# Exploring a minibinder for a Streptomyces DUF1876 protein

The target is a DUF1876 domain-containing protein from Streptomyces.

Target sequence: MGMQMKTTDDPLLVEIHDESGLIGSLFYVSRDEDDPDDTDEGWTAELRGFAYGVSRSTDYHPTATEAFAAARSLYDELLAVRRTAERFHRDQPIRTISTPMGGQPR

Starting binder, our first reference: SMKKILKILLKARRETPFSSAREFYEYVKKVYEEEMGEPLPIEIDFDNLSEEEKKYAAMGLMAYVREEARAQ

Folding the sequences together gives this model.
């Protein structure tokens, strides 16, 4: 298994890593106390977007461990999509690769 | 509220996979402007991002929304 959890200073945020570095996060989402209809609460995982792929999230789970288990299945899906996208990118006509130092998100 | 935006975005990413980080960014701009009545204060020029920066663009947007939602 390539995925591992790495804790952070924030008890509600866990990083997800593989051999390439940071690939996602687990984080706790609280209920919106100002919305009486909001029942969504729990741990969710987010895995990074790839150049041609899509960032994906899991459903809410009662524990970080359960959210991580859901993320492992999602990771396998994203790896398959990434490998297909990398073959497509390599086989395309000449393309300009984005250069660094565009606007940075703040 | 930023909590509402966060939940809309999480639901969208579970239910309707985006095909690119640019597509997701455009959706975040739309949802933010609809909810807050003002433009998203983050500008991303995807034509000038490195491949490494593109890989993390969506996570960076979600981190921003998550942190703002926690601050309210």
């Amino acid at each position: 298994m390539g995925m591992q959890m790495k804790t952070t200073d924030d008890p509600l945020l866990v990083e997800i890593h593989d051999e390439s570095g940071l690939i996602g996060s687990l984080f706790y989402v609280s209920r919106d106390e100002d919305d009486p209809d909001d029942t969504d609460e729990g741990w969710t995982a987010e895995l990074r977007g790839f150049a041609y792929g899509v960032s994906r999230s899991t459903d809410y789970h009662p524990t970080a461990t359960e959210a991580f288990a859901a993320a492992r299945s999602l990771y396998d899906e994203l790896l398959a999509v990434r490998r297909t996208a990398e073959r497509f990118h390599r086989d395309q006509p000449i393309r300009t690769i984005s250069t660094p130092m565009g606007g940075q998100p703040r | 509220s930023m909590k509402k935006i966060l939940k809309i975005l999480l639901k969208a990413r579970r239910e309707t996979p985006f095909s690119s980080a640019r597509e997701f960014y455009e959706y975040v701009k739309k949802v933010y402007e609809e909810e807050m009545g003002e433009p998203l204060p983050i500008e991303i020029d995807f034509d000038n991002l490195s491949e490494e920066e593109k890989k993390y663009a969506a996570m960076g947007l979600m981190a921003y929304v998550r942190e703002e939602a926690r601050a309210q």

Every structure and outcome here reflects a prediction of the interface rather than a laboratory measurement.

## 1. What do lysine 4 to asparagine and methionine 59 to threonine do?

Binder Lys4 (helix 1) grazes target Asp32; Met59 (helix 3) rests against target Ile23, Gly24 and Arg48. Predicted affinity decreases. No reliable pose emerges, perhaps because threonine cannot match methionine's reach.

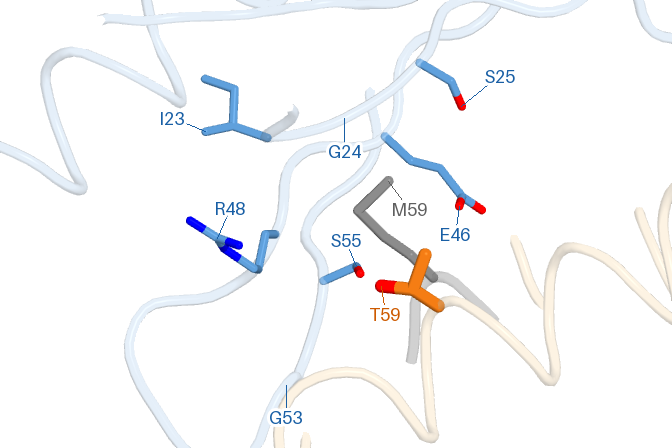
Methionine 59 (gray) to threonine (orange), near target Ile23, Gly24 and Arg48 (blue). These views use one predicted model apiece and draw its polar contacts as dashes; the text follows the consensus of the predictions, so the two can differ.

## 2. How about serine 50 to leucine, methionine 62 to lysine and arginine 66 to methionine?

Binder loop residue Ser50 lacks steady contacts; helix 3's Met62 and Arg66 touch target Glu46 and Phe27, respectively. The predicted effect is strongly negative. Placement becomes uncertain, possibly through disrupted helix 3 packing.

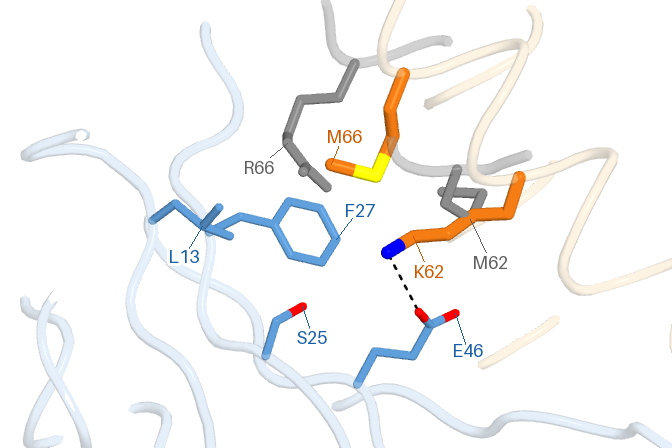
Methionine 62 to lysine and arginine 66 to methionine, near target Phe27 and Glu46.

## 3. What follows arginine 13 to lysine, tyrosine 56 to glycine and arginine 70 to glutamate?

Binder Arg13 (helix 1) engages target Glu46 and Ser55. In helix 3, Tyr56 contacts target Leu22 and Arg48, and Arg70 pairs with target Asp10. The variant is computed to be unfavorable. In a shifted pose, Lys13 keeps both partners, but Gly56 loses contact and Glu70 probably repels the aspartate.

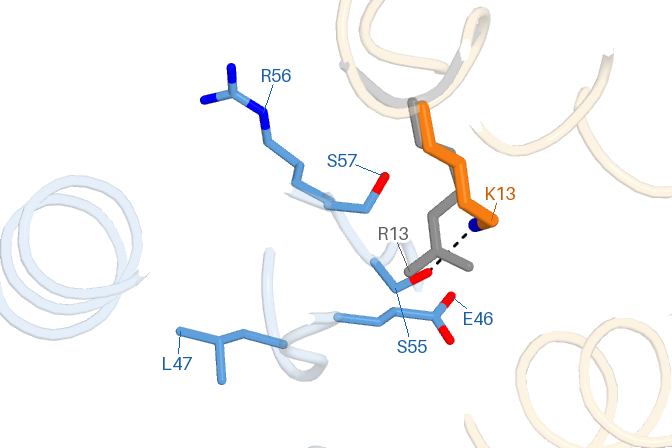
Arginine 13 to lysine, near target Glu46 and Ser55.

## 4. How do arginine 13 to leucine and tyrosine 64 to threonine fare?

Binder Arg13 salt-bridges target Glu46, while Tyr64 (helix 3) has no regular partner. Predicted affinity increases, making this the reference. The binder shifts, with Leu13 against target Ser55 and Arg56. New backbone hydrogen bonds to target Ser57 may offset the lost bridge, though neither mutation is isolated.

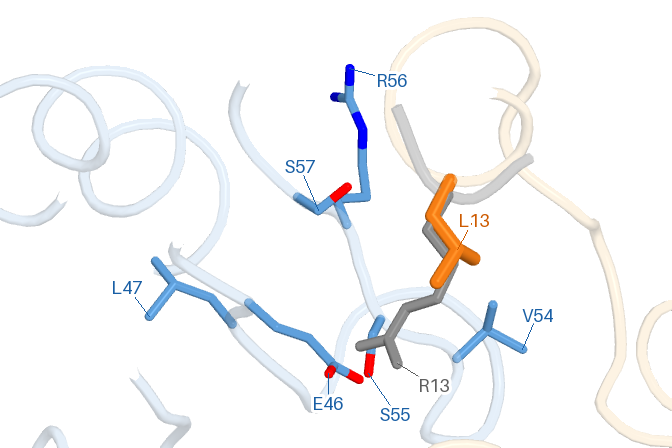
Arginine 13 to leucine, near target Ser55, Arg56 and Ser57.

## 5. What about threonine 64 to tyrosine, arginine 66 to leucine and glutamate 67 to asparagine?

Along binder helix 3, Thr64 is unengaged, Arg66 contacts target Phe27 and Glu46, and Glu67 lies near target Asp10. These mutations are expected to reduce affinity. Leu66 keeps the aromatic contact but loses the salt bridge, a plausible cost.

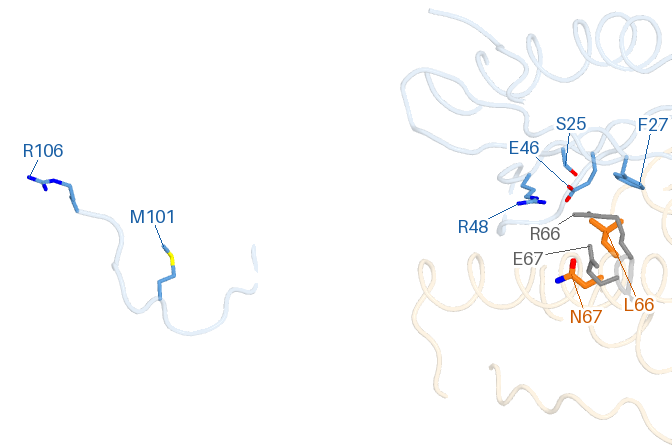
Arginine 66 to leucine and glutamate 67 to asparagine, near target Phe27 and Glu46.

## 6. What happens with leucine 13 to arginine and alanine 58 to methionine?

Binder Leu13 lines target residues 55–57; Ala58 (helix 3) makes no lasting contact. The predicted effect is negative. Arg13 regains target Glu46, but losing the backbone bond to target Ser57 and nearby packing may cost more here.

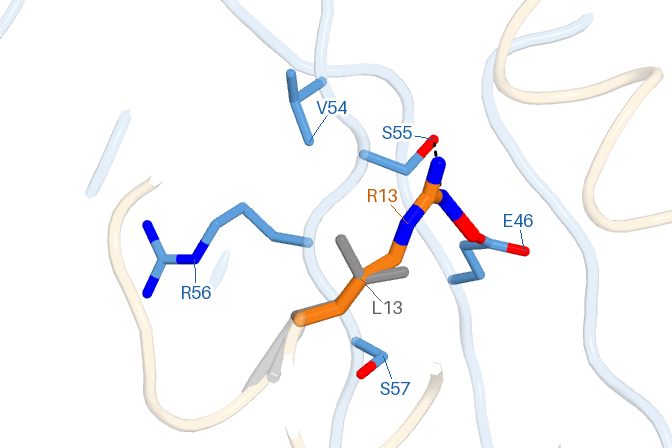
Leucine 13 to arginine, near target Glu46 and Ser55.

## 7. Do phenylalanine 18 to aspartate, proline 41 to valine and lysine 55 to methionine matter?

In the binder's loops, Phe18 touches target Val54 and Pro41 lacks a partner; Lys55 (helix 3) brushes target Gly53. Predicted affinity decreases. Met55 reaches target Gly49, but Asp18 only grazes the target, suggesting that lost hydrophobic packing contributes.

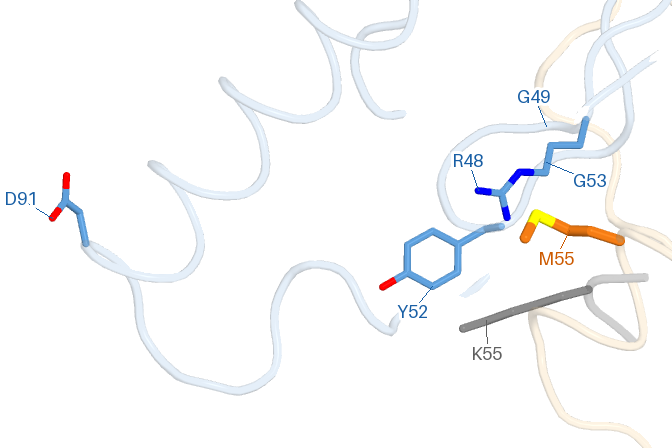
Lysine 55 to methionine, near target Gly49 and Gly53.

## 8. How about lysine 7 to alanine, isoleucine 44 to tyrosine and arginine 66 to isoleucine?

Binder Lys7 (helix 1) salt-bridges target Asp38 and hydrogen-bonds to the target backbone at Ser30 and Asp40. Arg66 contacts target Phe27 and Glu46; binder loop residue Ile44 is unengaged. The combination is computed to be highly unfavorable. No dependable pose remains, plausibly because two salt bridges are removed.

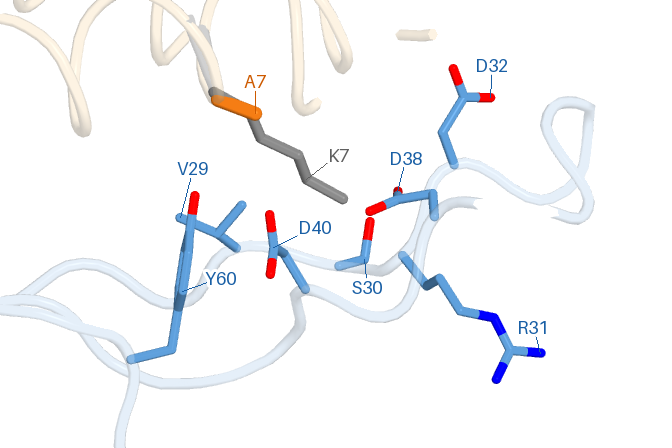
Lysine 7 to alanine, overlaid on the reference pose near target Asp38 and Asp40.

## 9. What do arginine 14 to tyrosine and arginine 70 to glutamine do?

Binder Arg14 (helix 1) pairs with target Asp59, and Arg70 with target Asp10. The mutations are expected to reduce affinity. Tyr14 retains packing and Gln70 hydrogen-bonds to target Tyr28, apparently too little to replace two charge pairs.

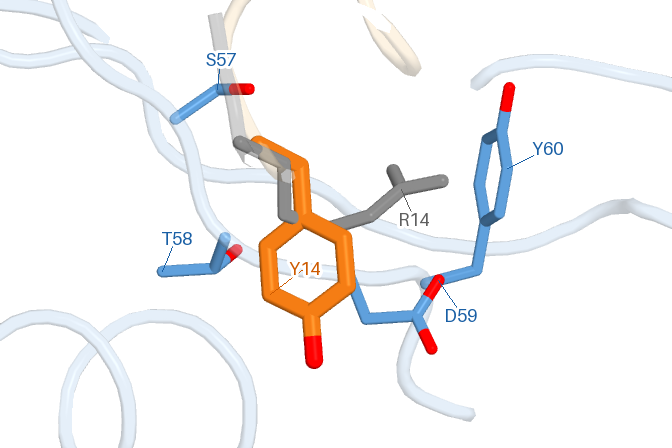
Arginine 14 to tyrosine, near target Thr58 and Asp59.

## 10. And arginine 14 to lysine, glutamate 52 to threonine and arginine 70 to lysine?

The arginines hold those same aspartates; binder Glu52 (helix 3) lacks stable contacts. Predicted affinity decreases. Both salt bridges survive, but packing against target Leu12 and Asp40 disappears, suggesting charge alone is insufficient.

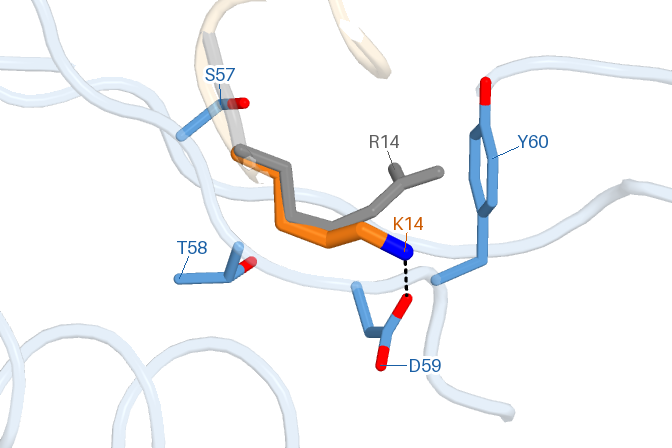
Arginine 14 to lysine, near target Thr58 and Asp59.

## 11. What follows alanine 63 to leucine and arginine 66 to glutamine?

In binder helix 3, Ala63 is unengaged, while Arg66 spans target Phe27 and Glu46. The predicted effect is negative. The pose shifts and Leu63 meets target Arg48, but Gln66 trades a salt bridge for a presumably weaker hydrogen bond.

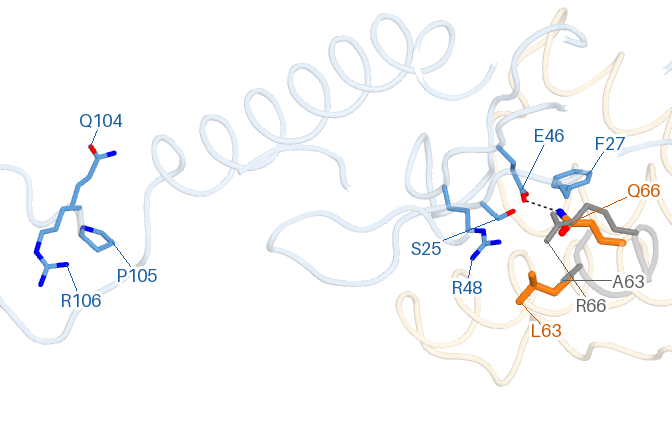
Alanine 63 to leucine and arginine 66 to glutamine, near target Glu46 and Arg48.

## 12. How do lysine 3 to arginine, lysine 7 to tyrosine and arginine 70 to glutamate fare?

Binder Lys3 (helix 1) contacts target Ser30 and Asp32; Lys7 and Arg70 pair with target Asp38 and Asp10. Predicted affinity decreases sharply. The binder cannot be placed reliably, probably reflecting a poorer match to these acidic loops.

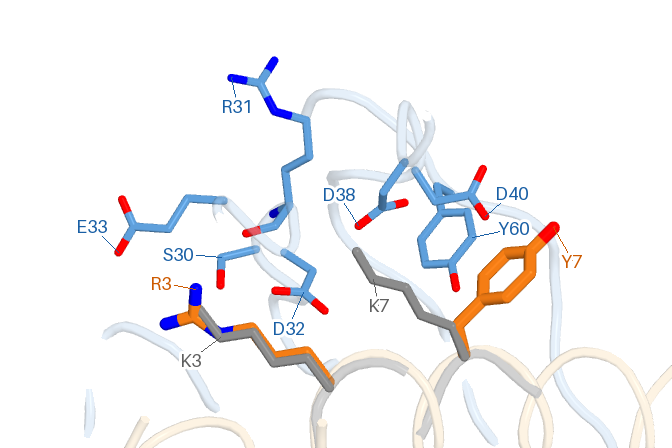
Lysine 3 to arginine and lysine 7 to tyrosine, overlaid on the reference pose near target Asp32 and Asp38.

## 13. What about leucine 13 to serine, arginine 14 to asparagine and leucine 61 to valine?

Binder Leu13 and Arg14 cover target loop residues 55–59; Leu61 (helix 3) has no steady partner. The variant is computed to be unfavorable. As the pose shifts, Asn14 hydrogen-bonds to target Ser57 and Ser13 only skims the loop; both may be too short.

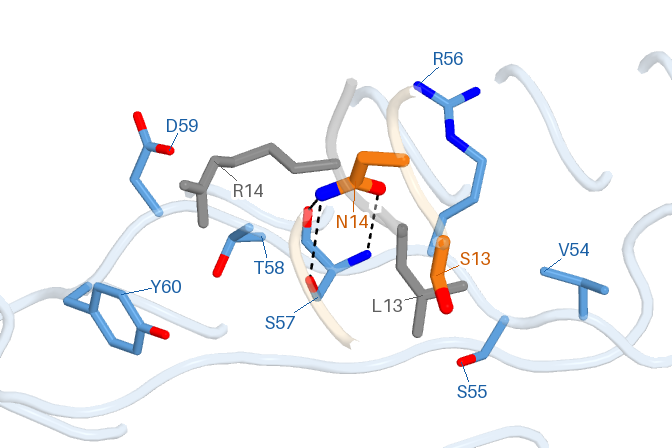
Leucine 13 to serine and arginine 14 to asparagine, near target Ser55 and Ser57.

## 14. Do tyrosine 56 to isoleucine, threonine 64 to isoleucine and glutamate 67 to glycine matter?

In this reference, binder Tyr56 and Thr64 lack persistent contacts, and Glu67 sits near target Asp10. The predicted effect is negative. None of the replacements engages the target, so contacts leave this unexplained.

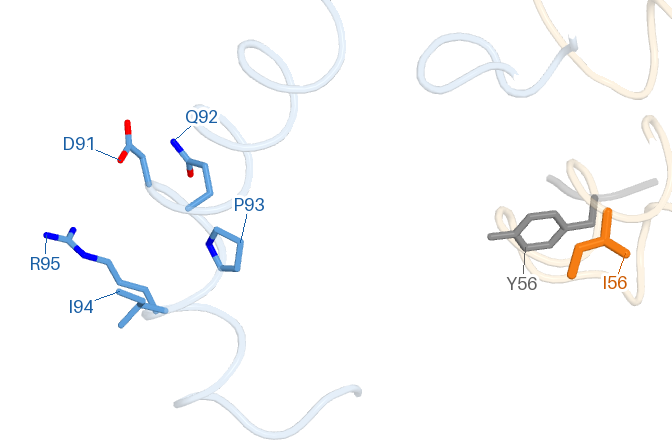
Tyrosine 56 to isoleucine, near target Pro93 and Ile94.

## 15. What happens with arginine 14 to glutamate and methionine 59 to alanine?

Binder Arg14 pairs with target Asp59, while binder Met59 leans on target Arg48. The mutations are expected to reduce affinity greatly. The pose becomes uncertain, perhaps through charge repulsion and lost packing.

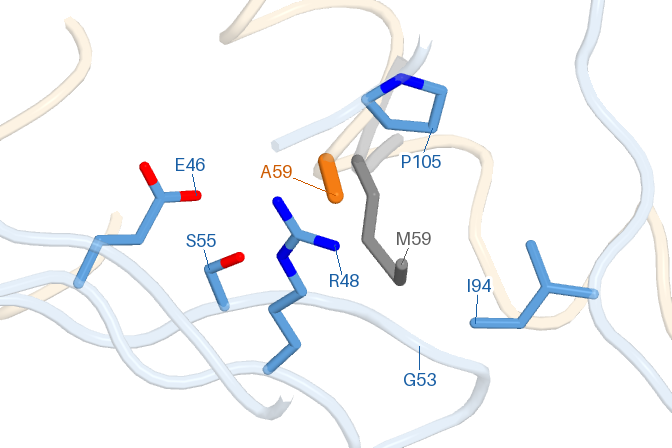
Methionine 59 to alanine, overlaid on the reference pose near target Arg48.

## 16. How about lysine 7 to glycine and phenylalanine 18 to proline?

Binder Lys7 grips the target's Asp38 loop, and Phe18 touches target Val54. The predicted effect is strongly negative. No clear placement emerges; both mutations remove contacting side chains and may disturb the backbone.

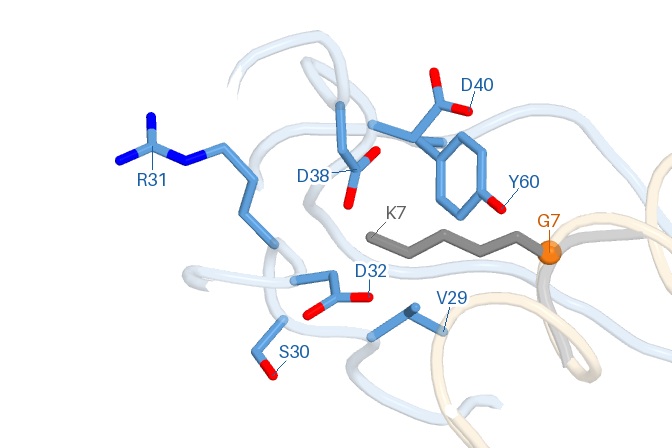
Lysine 7 to glycine, overlaid on the reference pose near target Asp38 and Asp40.

## 17. What follows alanine 58 to glycine, arginine 66 to aspartate and glutamate 68 to valine?

Of these binder helix 3 residues, only Arg66 steadily engages the target, at Phe27 and Glu46. Predicted affinity decreases steeply. The binder docks differently, with all three unengaged. Asp66 may repel target Glu46, and glycine may loosen the helix.

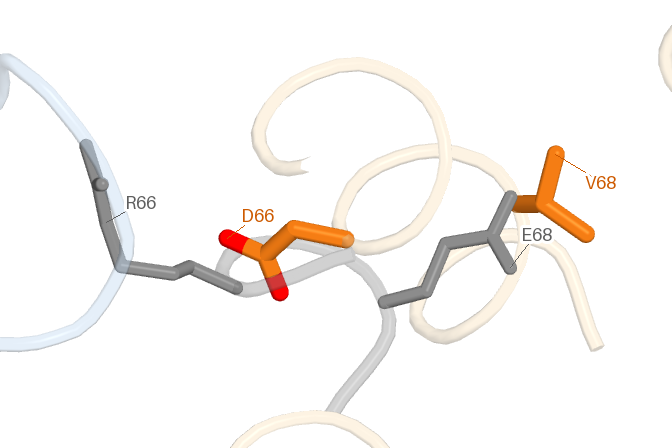
Arginine 66 to aspartate and glutamate 68 to valine, with the reference overlaid on the new pose.

## 18. What do lysine 55 to glutamate and threonine 64 to tyrosine do?

Binder Lys55 brushes target Gly53; Thr64 has no partner. Predicted affinity is essentially unchanged, and the reference stays. In a shifted pose, Glu55 meets target Arg48 and Gly49 and salt-bridges target Arg82, perhaps balancing contacts lost by binder Leu13 and Arg14.

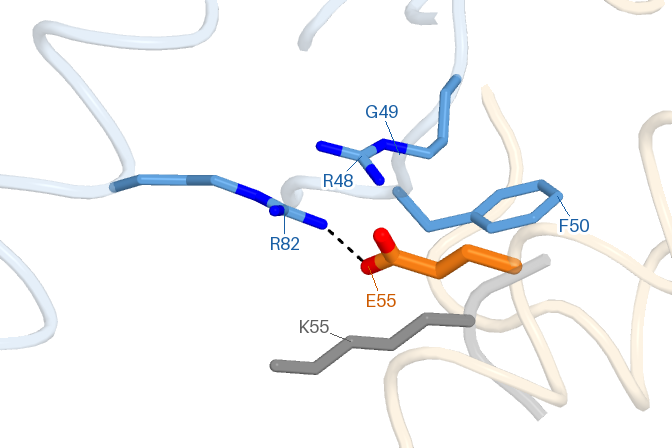
Lysine 55 to glutamate near target Arg48 and Arg82, with the reference overlaid on the new pose.

## 19. How do leucine 13 to arginine, lysine 55 to glutamate and alanine 58 to methionine fare?

Binder Leu13 lines target residues 55–57, Lys55 grazes target Gly53, and Ala58 is unengaged. The combination is computed to be favorable and becomes the reference. The pose shifts: Arg13 salt-bridges target Glu46, Glu55 pairs with target Arg48, and both join Met58 around target Phe50. Only Glu55 separates this from variant 6, yet it brought no net gain in variant 18, suggesting these residues cooperate.

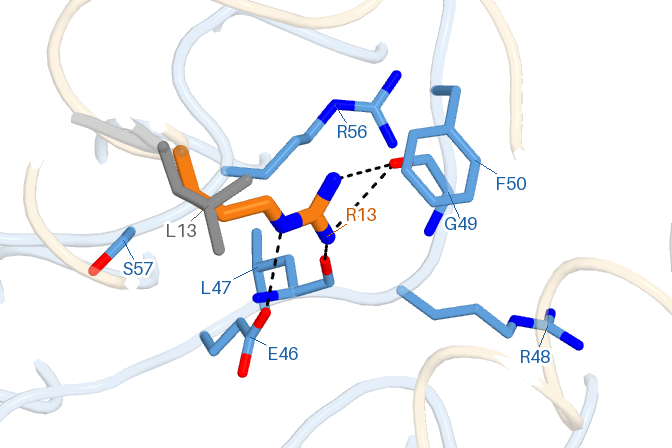
Leucine 13 to arginine, near target Glu46, Phe50 and Arg56.

## What does this target want?

Variant 19 is the best overall, with predicted affinity far above the start. It carries Glu55, Met58 and Thr64, with the original Arg13 restored.

Final binder: SMKKILKILLKARRETPFSSAREFYEYVKKVYEEEMGEPLPIEIDFDNLSEEEKEYAMMGLMATVREEARAQ

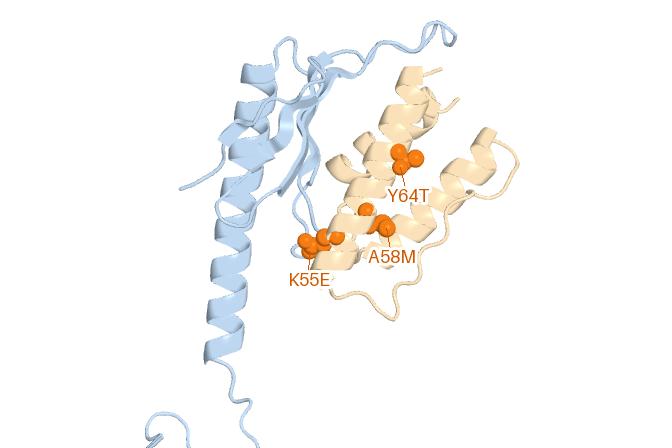
The final complex, with target pale blue, binder pale orange and side chains differing from the start as orange spheres.

The predictions favor long, positive binder side chains facing target acids: Lys7 at Asp38, Arg14 near Asp59 and Arg70 at Asp10. Binder position 13 depends on context, with arginine favored when Glu55 and Met58 accompany it. In that arrangement, binder Glu52 and Glu55 complement target Arg48, while binder Phe18, Ala21, Phe24 and Met58 give target Phe50 hydrophobic surroundings.

The best design also covers the target's strands and their edges with substantial side chains: binder Leu10 and Arg66 on target Phe27, binder Met62 on target Glu46, and binder Tyr56 and Met59 on target Leu22 and Arg48.

Because mutations came in groups, individual preferences remain inferences. Still, the predictions argue against replacing binder Lys7 or Arg66, shortening Met59, or placing acids at binder positions 14, 66 and 70.